# Fitting a minibinder to a bacterial OB-fold

One arginine at this site does double duty, offering a charge to pair with and a long side chain to lean against. It belongs to our target, a bacterial ChsH2 C-terminal OB-fold domain-containing protein, which we pair with a 94-residue minibinder.

Target sequence: MKMELNIYAYKCKRCGHIHYPYKTICKNCGENDHNEFDIVPLPKKGKLLTYTTLYNPPSDYEVPTLALGIVELEGGHRITGQLNIKNPKIGMNVEGKVEVVRKEAYNKHLGMVFYQA

Starting binder: GKRRRRIRDINELIDVQLDPVGGLYTVVIEVPRRLENVVRQILRKVRKKFPDAYILVLYTPPEDGLIFIELIFKSEEVAERAYDAVLNFEVEVN

The predicted pose of the binder on its target:
């Protein structure tokens, strides 16, 4: 059994819409009771909505460019993530993995890196 | 009759998210294409208030009809301030 890294999100119990980070009111149905949200793993499968290249990213990324995309995940949440996709295409099905994407002296930052599904 | 509104008050049309995933402390503003004039207003205000922000504007195909503004910061603290500032921007909505 392999341990899988996860980023955690908030799922509205009423309508199932997933939020990250937490919102006090569900964007989809208006639910505003904090007890009506579950903590769930952020979904990793989604659809690539758009993409671009970030030139001269912060130096602690140790790369000259970052390929970035906006992905609509299952559950409705849209997220920016890195792309590891040779020929990205809008509408492409993608699957994310939570990886260490940035290192500072004491800290490793987890992020979503999307691959062609 | 157009009315000025705060971004937080038109949340059904414009979504603003703080996205710390990947160590990119990003404020993502999602605007329907029909509200492109609001995009220009947001960009003007961001450039004045956060002159060091790295700004990306991304379009989806016309059938999806969205514009994404991504504000990228080196620190979480600055991104959180930008998130709060954007929610309080007053814009004219048609």
């Amino acid at each position: 059994m392999k341990m899988e890294l996860n980023i955690y999100a908030y799922k509205c119990k009423r309508c199932g819409h997933i939020h990250y980070p937490y919102k006090t009111i569900c964007k989809n149905c208006g639910e505003n009771d904090h007890n009506e949200f579950d903590i769930v793993p952020l979904p990793k499968k989604g659809k690539l909505l758009t993409y671009t290249t970030l030139y001269n990213p912060p130096s602690d990324y140790e790369v000259p460019t970052l390929a970035l995309g906006i992905v609509e995940l299952e559950g409705g949440h849209r997220i920016t993530g890195q792309l590891n996709i040779k020929n990205p295409k809008i509408g492409m099905n993608v699957e994310g993995k939570v990886e260490v994407v940035r290192k500072e002296a004491y800290n490793k930052h987890l992020g979503m890196v999307f691959y062609q599904a | 009759g157009k009315r000025r509104r705060r971004i937080r008050d038109i949340n059904e049309l414009i979504d603003v998210q703080l996205d710390p995933v990947g160590g990119l402390y990003t404020v993502v503003i999602e605007v329907p294409r029909r509200l492109e004039n609001v995009v220009r207003q947001i960009l003007r205000k961001v450039r004045k208030k956060f002159p060091d922000a790295y700004i990306l504007v991304l379009y989806t195909p016309p059938e999806d009809g969205l514009i994404f503004i991504e504000l990228i910061f080196k620190s979480e603290e600055v991104a959180e301030r930008a998130y709060d500032a954007v929610l309080n921007f007053e814009v004219e909505v048609n």

All structures and outcomes here come from computation, not experiment. Each mutant is built on the running best and compared with it. Mutations are always in the binder, and target residues are labelled as such.

## 1. Y25→F + V28→T + P61→S

Binder Y25 grazes target R102, V28 grazes target T80, and P61 rests on target I90. Is binding worse or better with these mutations?

Result: Far better, as predicted. This becomes the running best.

F25 has no stable partner, T28 still grazes target T80, and S61 skims target L49 and I90. These contacts do not explain the gain.

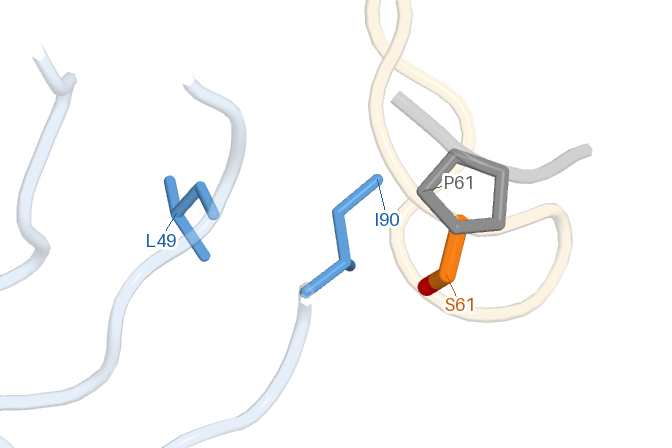
P61→S beside target L49 and I90, with the old side chain gray, the new one orange and target residues blue. In every panel, a dashed line is a polar contact in that particular model; the description keeps to bonds found in a majority of the models.

## 2. N11→R + L24→H + L58→R

N11 has no regular partner, L24 lies against target P58 and Y61, and L58 against target T50, T52 and I70. Is this mutant a gain or a loss?

Result: Seemingly a large loss in predicted binding.

No reliable pose emerges. Making two interface leucines polar may spoil their packing.

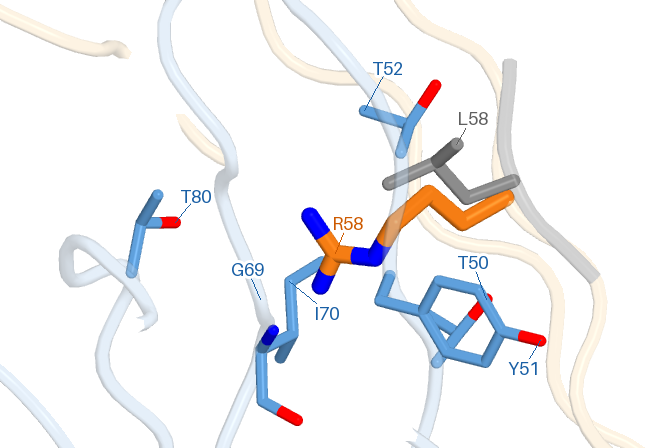
L58→R, overlaid on the earlier pose, near target T50, Y51, T52 and I70.

## 3. Q17→L + G22→Q + E70→T

Q17 brushes target K23, H77 and R78, and G22's backbone hydrogen-bonds to target Y61. E70 touches target I70 and hydrogen-bonds to target T80. Should this combination be avoided?

Result: Yes, predicted binding drops sharply.

The binder cannot be placed with confidence, so the cause stays open.

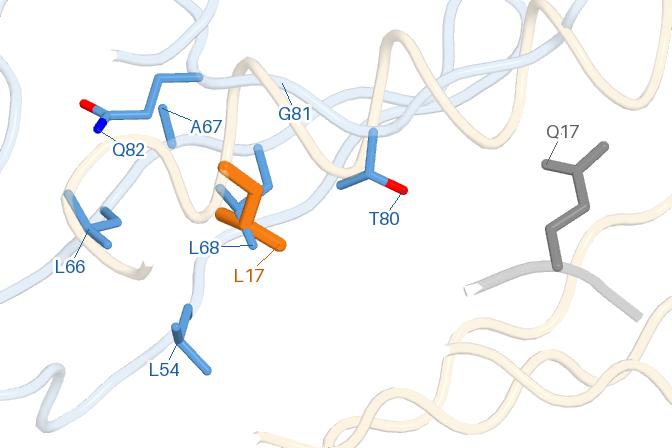
Q17→L, overlaid on the earlier pose, with target L54, L68, T80 and Q82.

## 4. L58→I + Y59→F + E70→V

L58 and E70 both touch target I70, while Y59's backbone bonds to target T50. Is binding increased, decreased or unchanged?

Result: Decreased, in the prediction.

F59 keeps the backbone bond, but I58 and V70 both leave target I70, and V70 only grazes target T80. Thinner packing may be responsible.

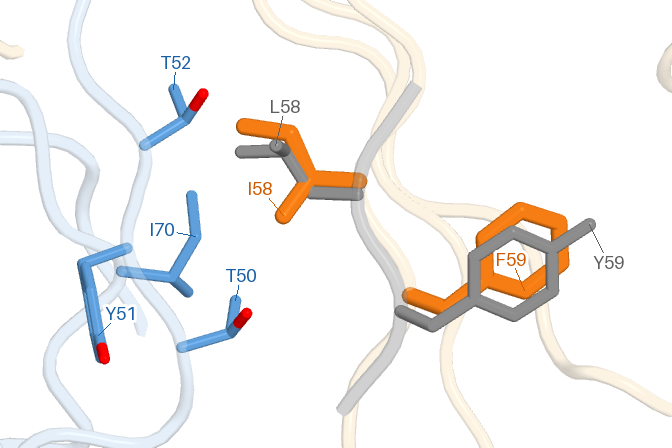
L58→I + Y59→F beside target T50, Y51, T52 and I70.

## 5. D15→Y + D19→L + V21→N

Along the binder's second strand, D15 touches target K27, D19 skims the patch around target Y20, and V21 meets target Y61 and T80. True or false: these mutations change binding very little?

Result: False; modelled binding deteriorates.

Y15 stays on target K27, L19 rests on target Y20 and I79, and N21 bonds to target T80's backbone. That bond may be poor compensation for valine's nonpolar packing.

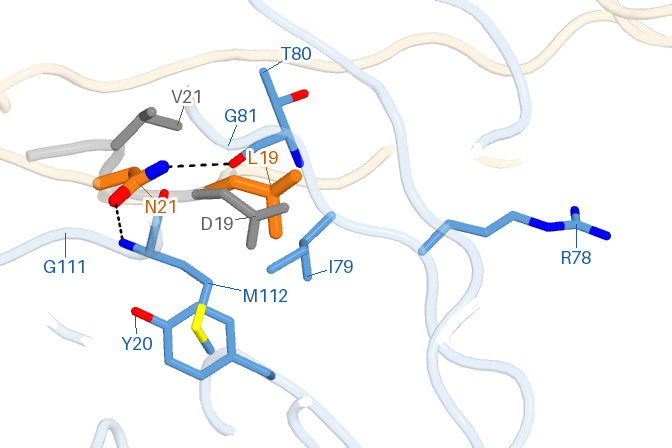
V21→N + D19→L with target Y20, I79 and T80.

## 6. D15→S + F68→Y

D15 touches target K27, and F68 nestles among target L49, I70 and R78. Does this pair impair binding?

Result: Yes, predicted binding is severely impaired.

S15 loses steady contact, and Y68 keeps only target I70. The added hydroxyl may fit this greasy patch poorly, though either mutation could be responsible.

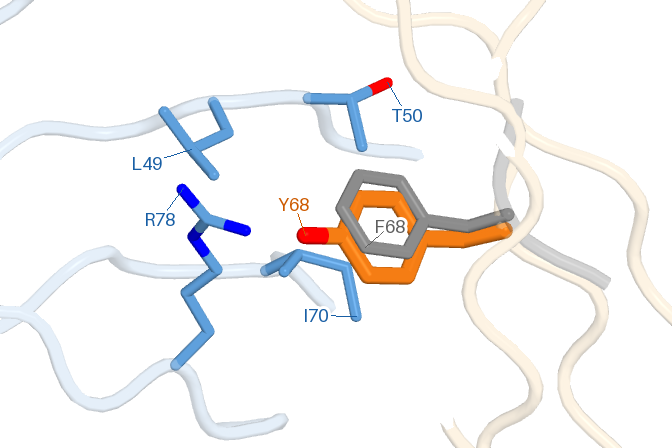
F68→Y among target L49, T50, I70 and R78.

## 7. G22→Q + Y54→F

G22's backbone bonds to target Y61. Y54 lies on target L54 and bonds to target Y55's backbone. Does binding get worse or better?

Result: Worse, as computed.

Q22 reaches target T80, G81 and M112. F54 keeps its packing but has no hydroxyl for the hydrogen bond, a plausible cost.

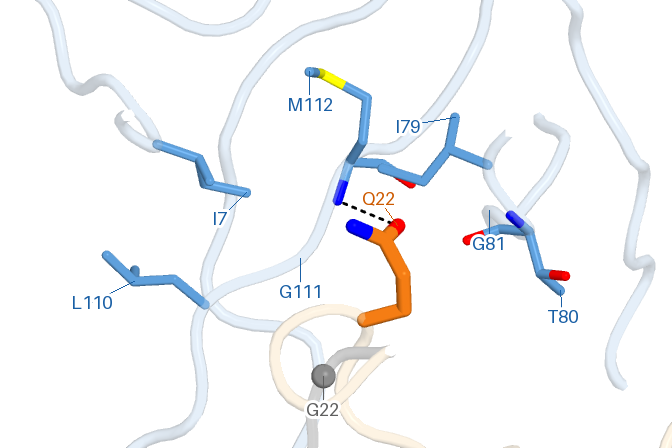
G22→Q near target T80, G81 and M112.

## 8. D19→N + E70→L

D19 lightly touches the area around target Y20, while E70 meets target I70 and bonds to target T80. Is removing both charges a gain or a loss?

Result: Seemingly a gain in predicted binding, and both mutations carry forward.

N19's contacts stay light, and L70 settles on target L68. Binder D15 gains a salt bridge to target K23, and Q17 bonds to target H77 and R78. Neutral side chains may be cheaper to shield from water here.

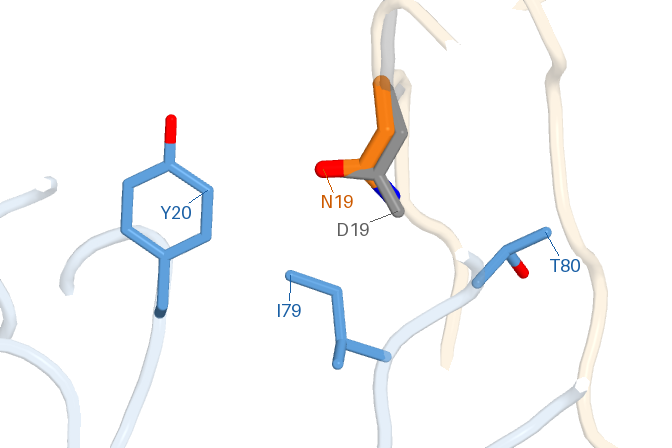
D19→N with target Y20, I79 and T80, the old binder overlaid on the new pose.

## 9. P20→F + F25→Y + Y59→E

P20 rests on target H109, F25 on target R102 and H109, and Y59's backbone bonds to target T50. Is this trio one to avoid?

Result: Yes, expected binding drops.

F20 spreads over target V101, R102 and H109, Y25 bonds to target R102, and E59 keeps its backbone bond. Binder G23 loses its bond to target V101, perhaps displaced by the larger ring.

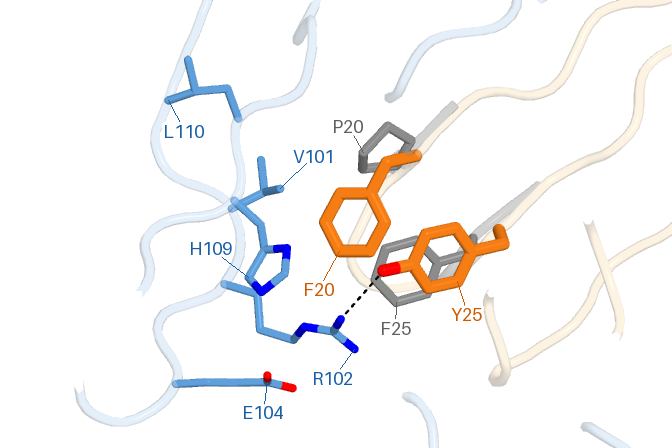
P20→F + F25→Y beside target V101, R102 and H109.

## 10. T26→V + L56→K + I72→V

T26 grazes target T80, while L56 and I72 share target L54. Does binding increase, decrease or hold steady?

Result: It is predicted to increase, giving a new running best.

V26 skims target L68 and T80, K56 stays on target L54, and V72 adds target P58. Binder Q17 and N19 now engage target Y20. The sheet may sit more snugly, though no single mutation can take credit.

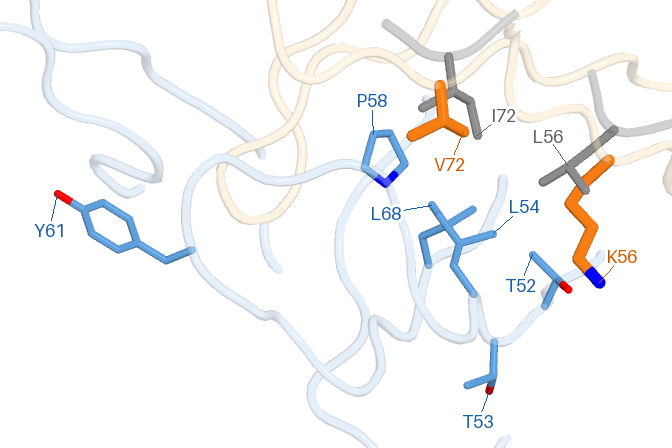
I72→V + L56→K with target T52, L54 and P58.

## 11. D9→N + P20→F + F25→Y

D9 has no steady contact, P20 touches target H109 and L110, and F25 touches target R102 and H109. True or false: binding hardly changes?

Result: False; computed binding weakens.

N9 stays unengaged, F20 covers target V101, R102 and H109, and Y25 bonds to target H109. Binder Q17 and N19 release target Y20, suggesting that added bulk shifts their strand.

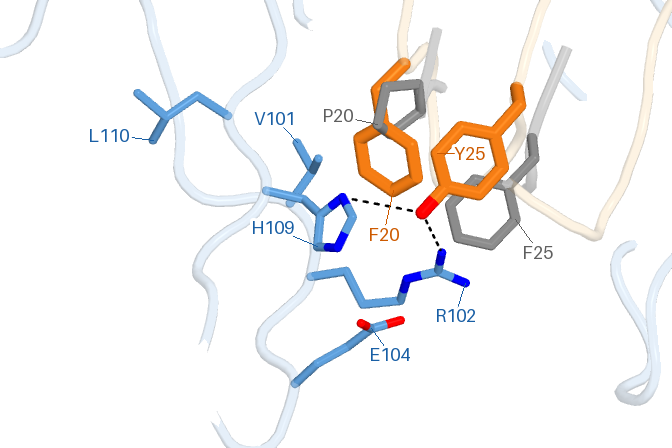
P20→F + F25→Y near target R102, H109 and L110.

## 12. N19→Q + P20→F

N19 hydrogen-bonds to target Y20, and P20 lies against target H109 and L110. Does enlarging both impair binding?

Result: Yes, according to the prediction.

Q19 switches to target T80, F20 touches target V101 and H109, and binder G23 loses its bond to target V101. Compact, rigid proline may position this stretch better.

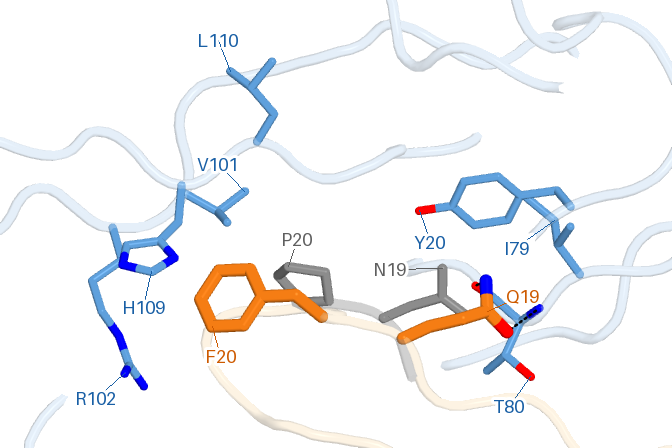
P20→F + N19→Q with target Y20, T80, V101 and H109.

## 13. P20→E + L58→I + E76→D

P20 meets target H109 and L110, L58 spans target T50 to T52, and E76 sits near the like-charged target E104. Worse or better?

Result: Predicted binding is worse.

D76 escapes the repulsion and E20 bonds to target H109, but I58 leaves target Y51 and the hold on target Y20 slips. Losing proline is again a possible cause.

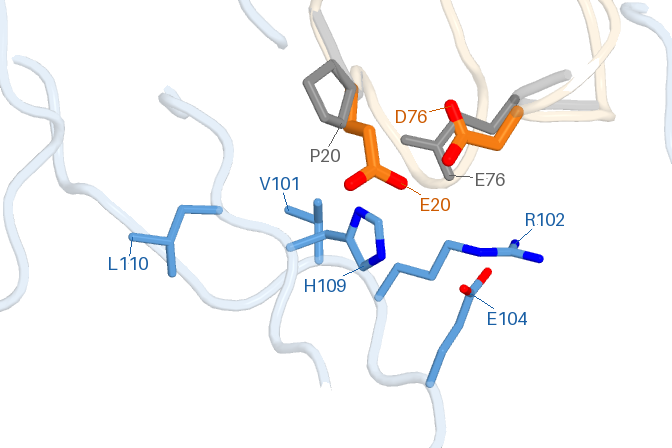
P20→E + E76→D near target R102, E104 and H109.

## 14. N19→Y + P20→Y + Y54→T

N19 bonds to target Y20, and P20 touches target H109 and L110. Y54 covers target L54, P57 and P58 and bonds to target Y55. Gain or loss?

Result: Seemingly a loss in modelled binding.

Binder Y19 makes broad contact, including bonds to target H77 and R78, but binder Y20 keeps only target H109. T54 merely brushes target L54, so the lost ring and bond may outweigh the additions.

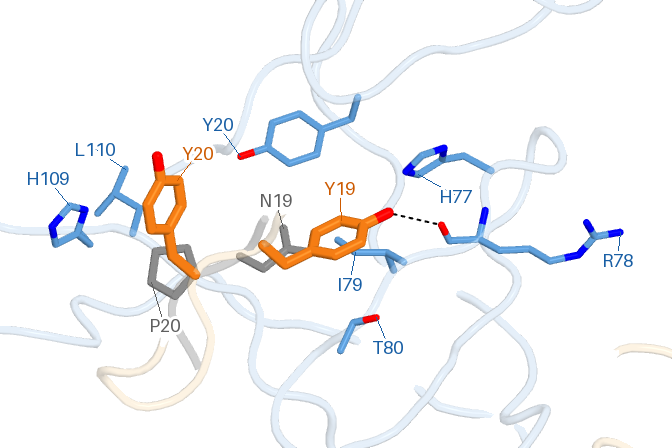
N19→Y + P20→Y with target Y20, H77, R78 and H109.

## 15. V21→N + D64→Y

V21 sits among target L68, T80, G81 and Q82, and D64 forms a salt bridge with target K47. Should these mutations be avoided?

Result: Yes, predicted binding falls.

N21 again trades packing for a bond to target T80's backbone, and Y64 swaps its salt bridge for contact with target L49. Either exchange could be costly.

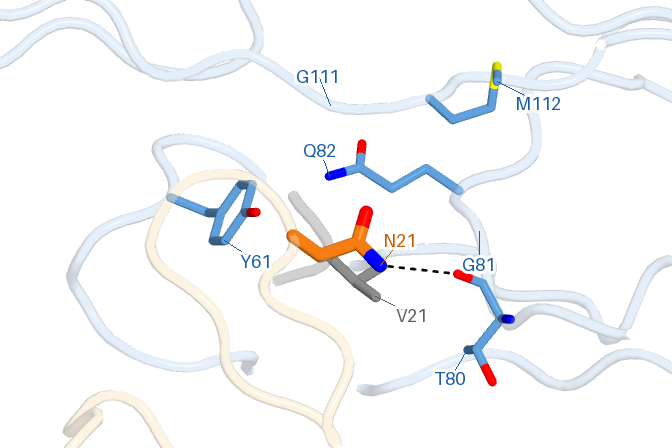
V21→N with target T80, G81 and Q82, the old binder overlaid on the new pose.

## 16. G23→N + L58→I + K74→D

G23's backbone bonds to target V101 and R102, and L58 spans target T50 to T52. K74 touches target P58, S59 and R102 and pairs with target D60. Is binding increased, decreased or unchanged?

Result: About unchanged in the prediction, so the running best stays.

N23 loses target V101, I58 loses target Y51, and D74 faces target D60's like charge. New packing on target L49, T52 and R102 may compensate.

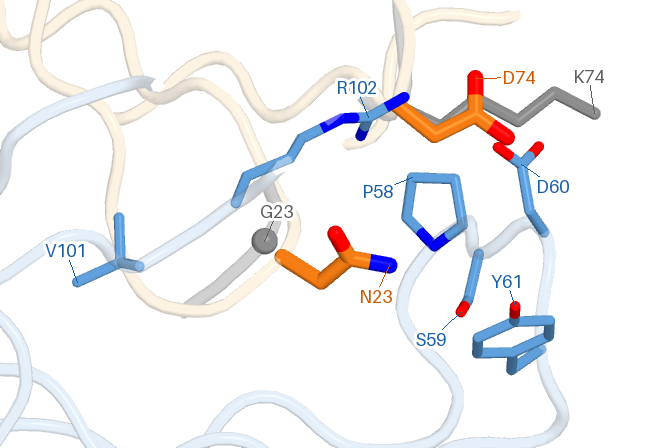
K74→D + G23→N near target P58, D60, V101 and R102.

## 17. V26→K + K74→R

V26 skims target L68 and T80, and K74 makes its salt bridge to target D60. True or false: these mutations matter little?

Result: False; predicted binding deteriorates greatly.

K26 presses on target T80, while R74 gives up the salt bridge and bonds to target S59. A long, charged residue may suit valine's spot poorly.

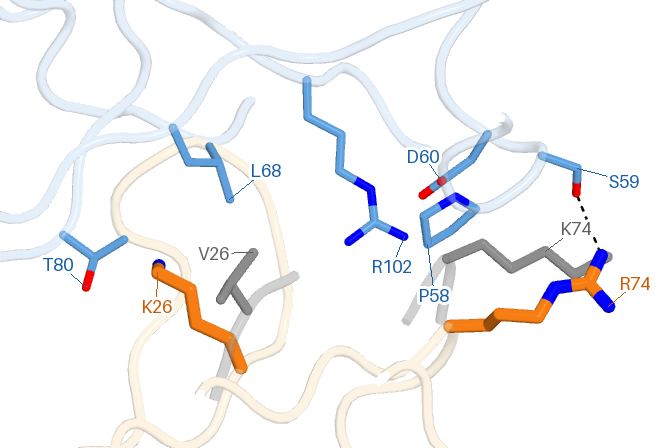
K74→R + V26→K with target S59, D60, L68 and T80.

## 18. G23→T + V26→T + L58→Y

G23 bonds to target V101 and R102, V26 grazes target L68 and T80, and L58 covers target T50 to T52. Do these mutations impair binding?

Result: Yes, computed binding suffers badly.

T23 touches target R102 but loses its backbone bonds, T26 leaves target L68, and Y58 leaves target Y51. Branched threonine may distort the glycine loop, though its effect is not isolated.

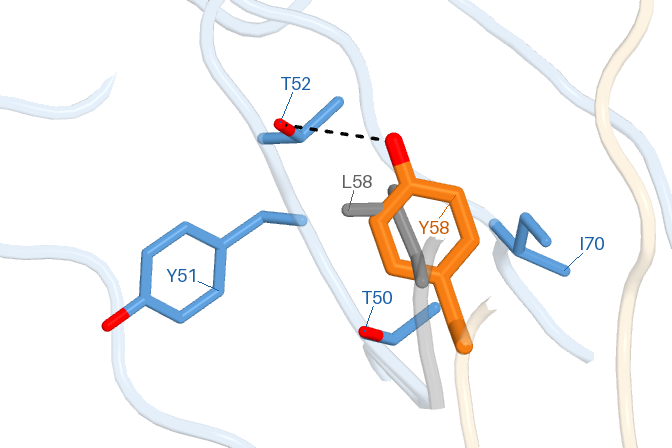
L58→Y beside target T50, Y51, T52 and I70.

## 19. F25→Y + K56→Q + D64→E

F25 lies on target R102 and H109, K56 lies on target L54, and D64 pairs with target K47. Is binding worse or better?

Result: Worse, as modelled.

Those contacts survive, and Y25 and Q56 add bonds to target E104 and T52, respectively. However, E64 nears the like-charged target E72, and contacts with target Y20 and P21 vanish, which may outweigh the new bonds.

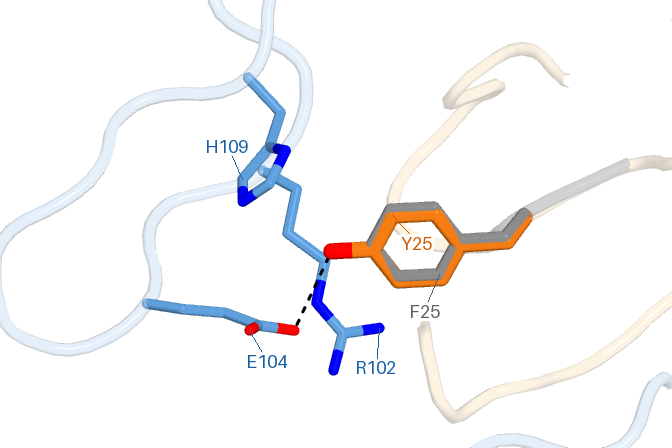
F25→Y beside target R102, E104 and H109.

## What this target wants

The best design overall is mutant 10, predicted to bind far better than the start. It carries Y25→F + V28→T + P61→S, then D19→N + E70→L, then T26→V + L56→K + I72→V.

Final binder: GKRRRRIRDINELIDVQLNPVGGLFVVTIEVPRRLENVVRQILRKVRKKFPDAYIKVLYTSPEDGLIFILLVFKSEEVAERAYDAVLNFEVEVN

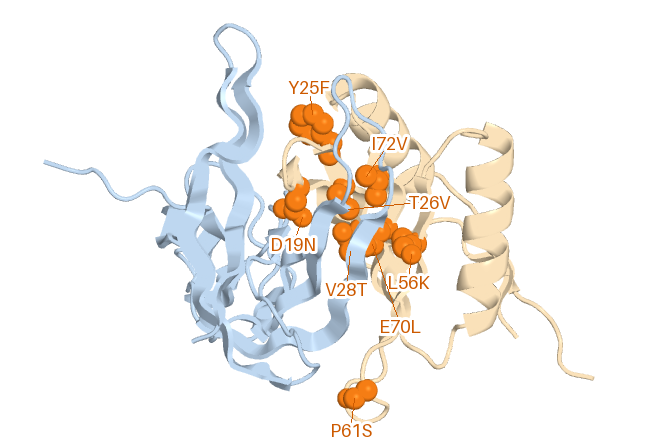
The final complex, with the target pale blue, the binder pale orange and side chains that differ from the start as orange spheres.

Because the mutations come in groups, preferences at single positions are inferences. On the binder's second strand, the predictions favor neutral amides at 17 and 19 against target Y20, proline at 20 against target H109 and L110, and a small nonpolar valine at 21 beside target T80. Just beyond, G23 offers backbone bonds, and F25 lays its ring on target R102 and H109.

Across the rest of the sheet, they favor tyrosine at 54 for both ring and hydroxyl, leucine at 58 and phenylalanine at 68 around target T50, and nonpolar valine at 26 and leucine at 70. Binder D15, E30, D64 and K74 supply opposite charges to target K23, R78, K47 and D60, respectively, although the last pair can be lost in a mutant that fares about the same.

The predictions argue against replacing binder P20, putting asparagine at 21 or lysine at 26, placing arginine or tyrosine at 58, and adding hydroxyls to F25 or F68. Extra hydrogen bonds often appear in weaker mutants, so judge each one by the packing it displaces.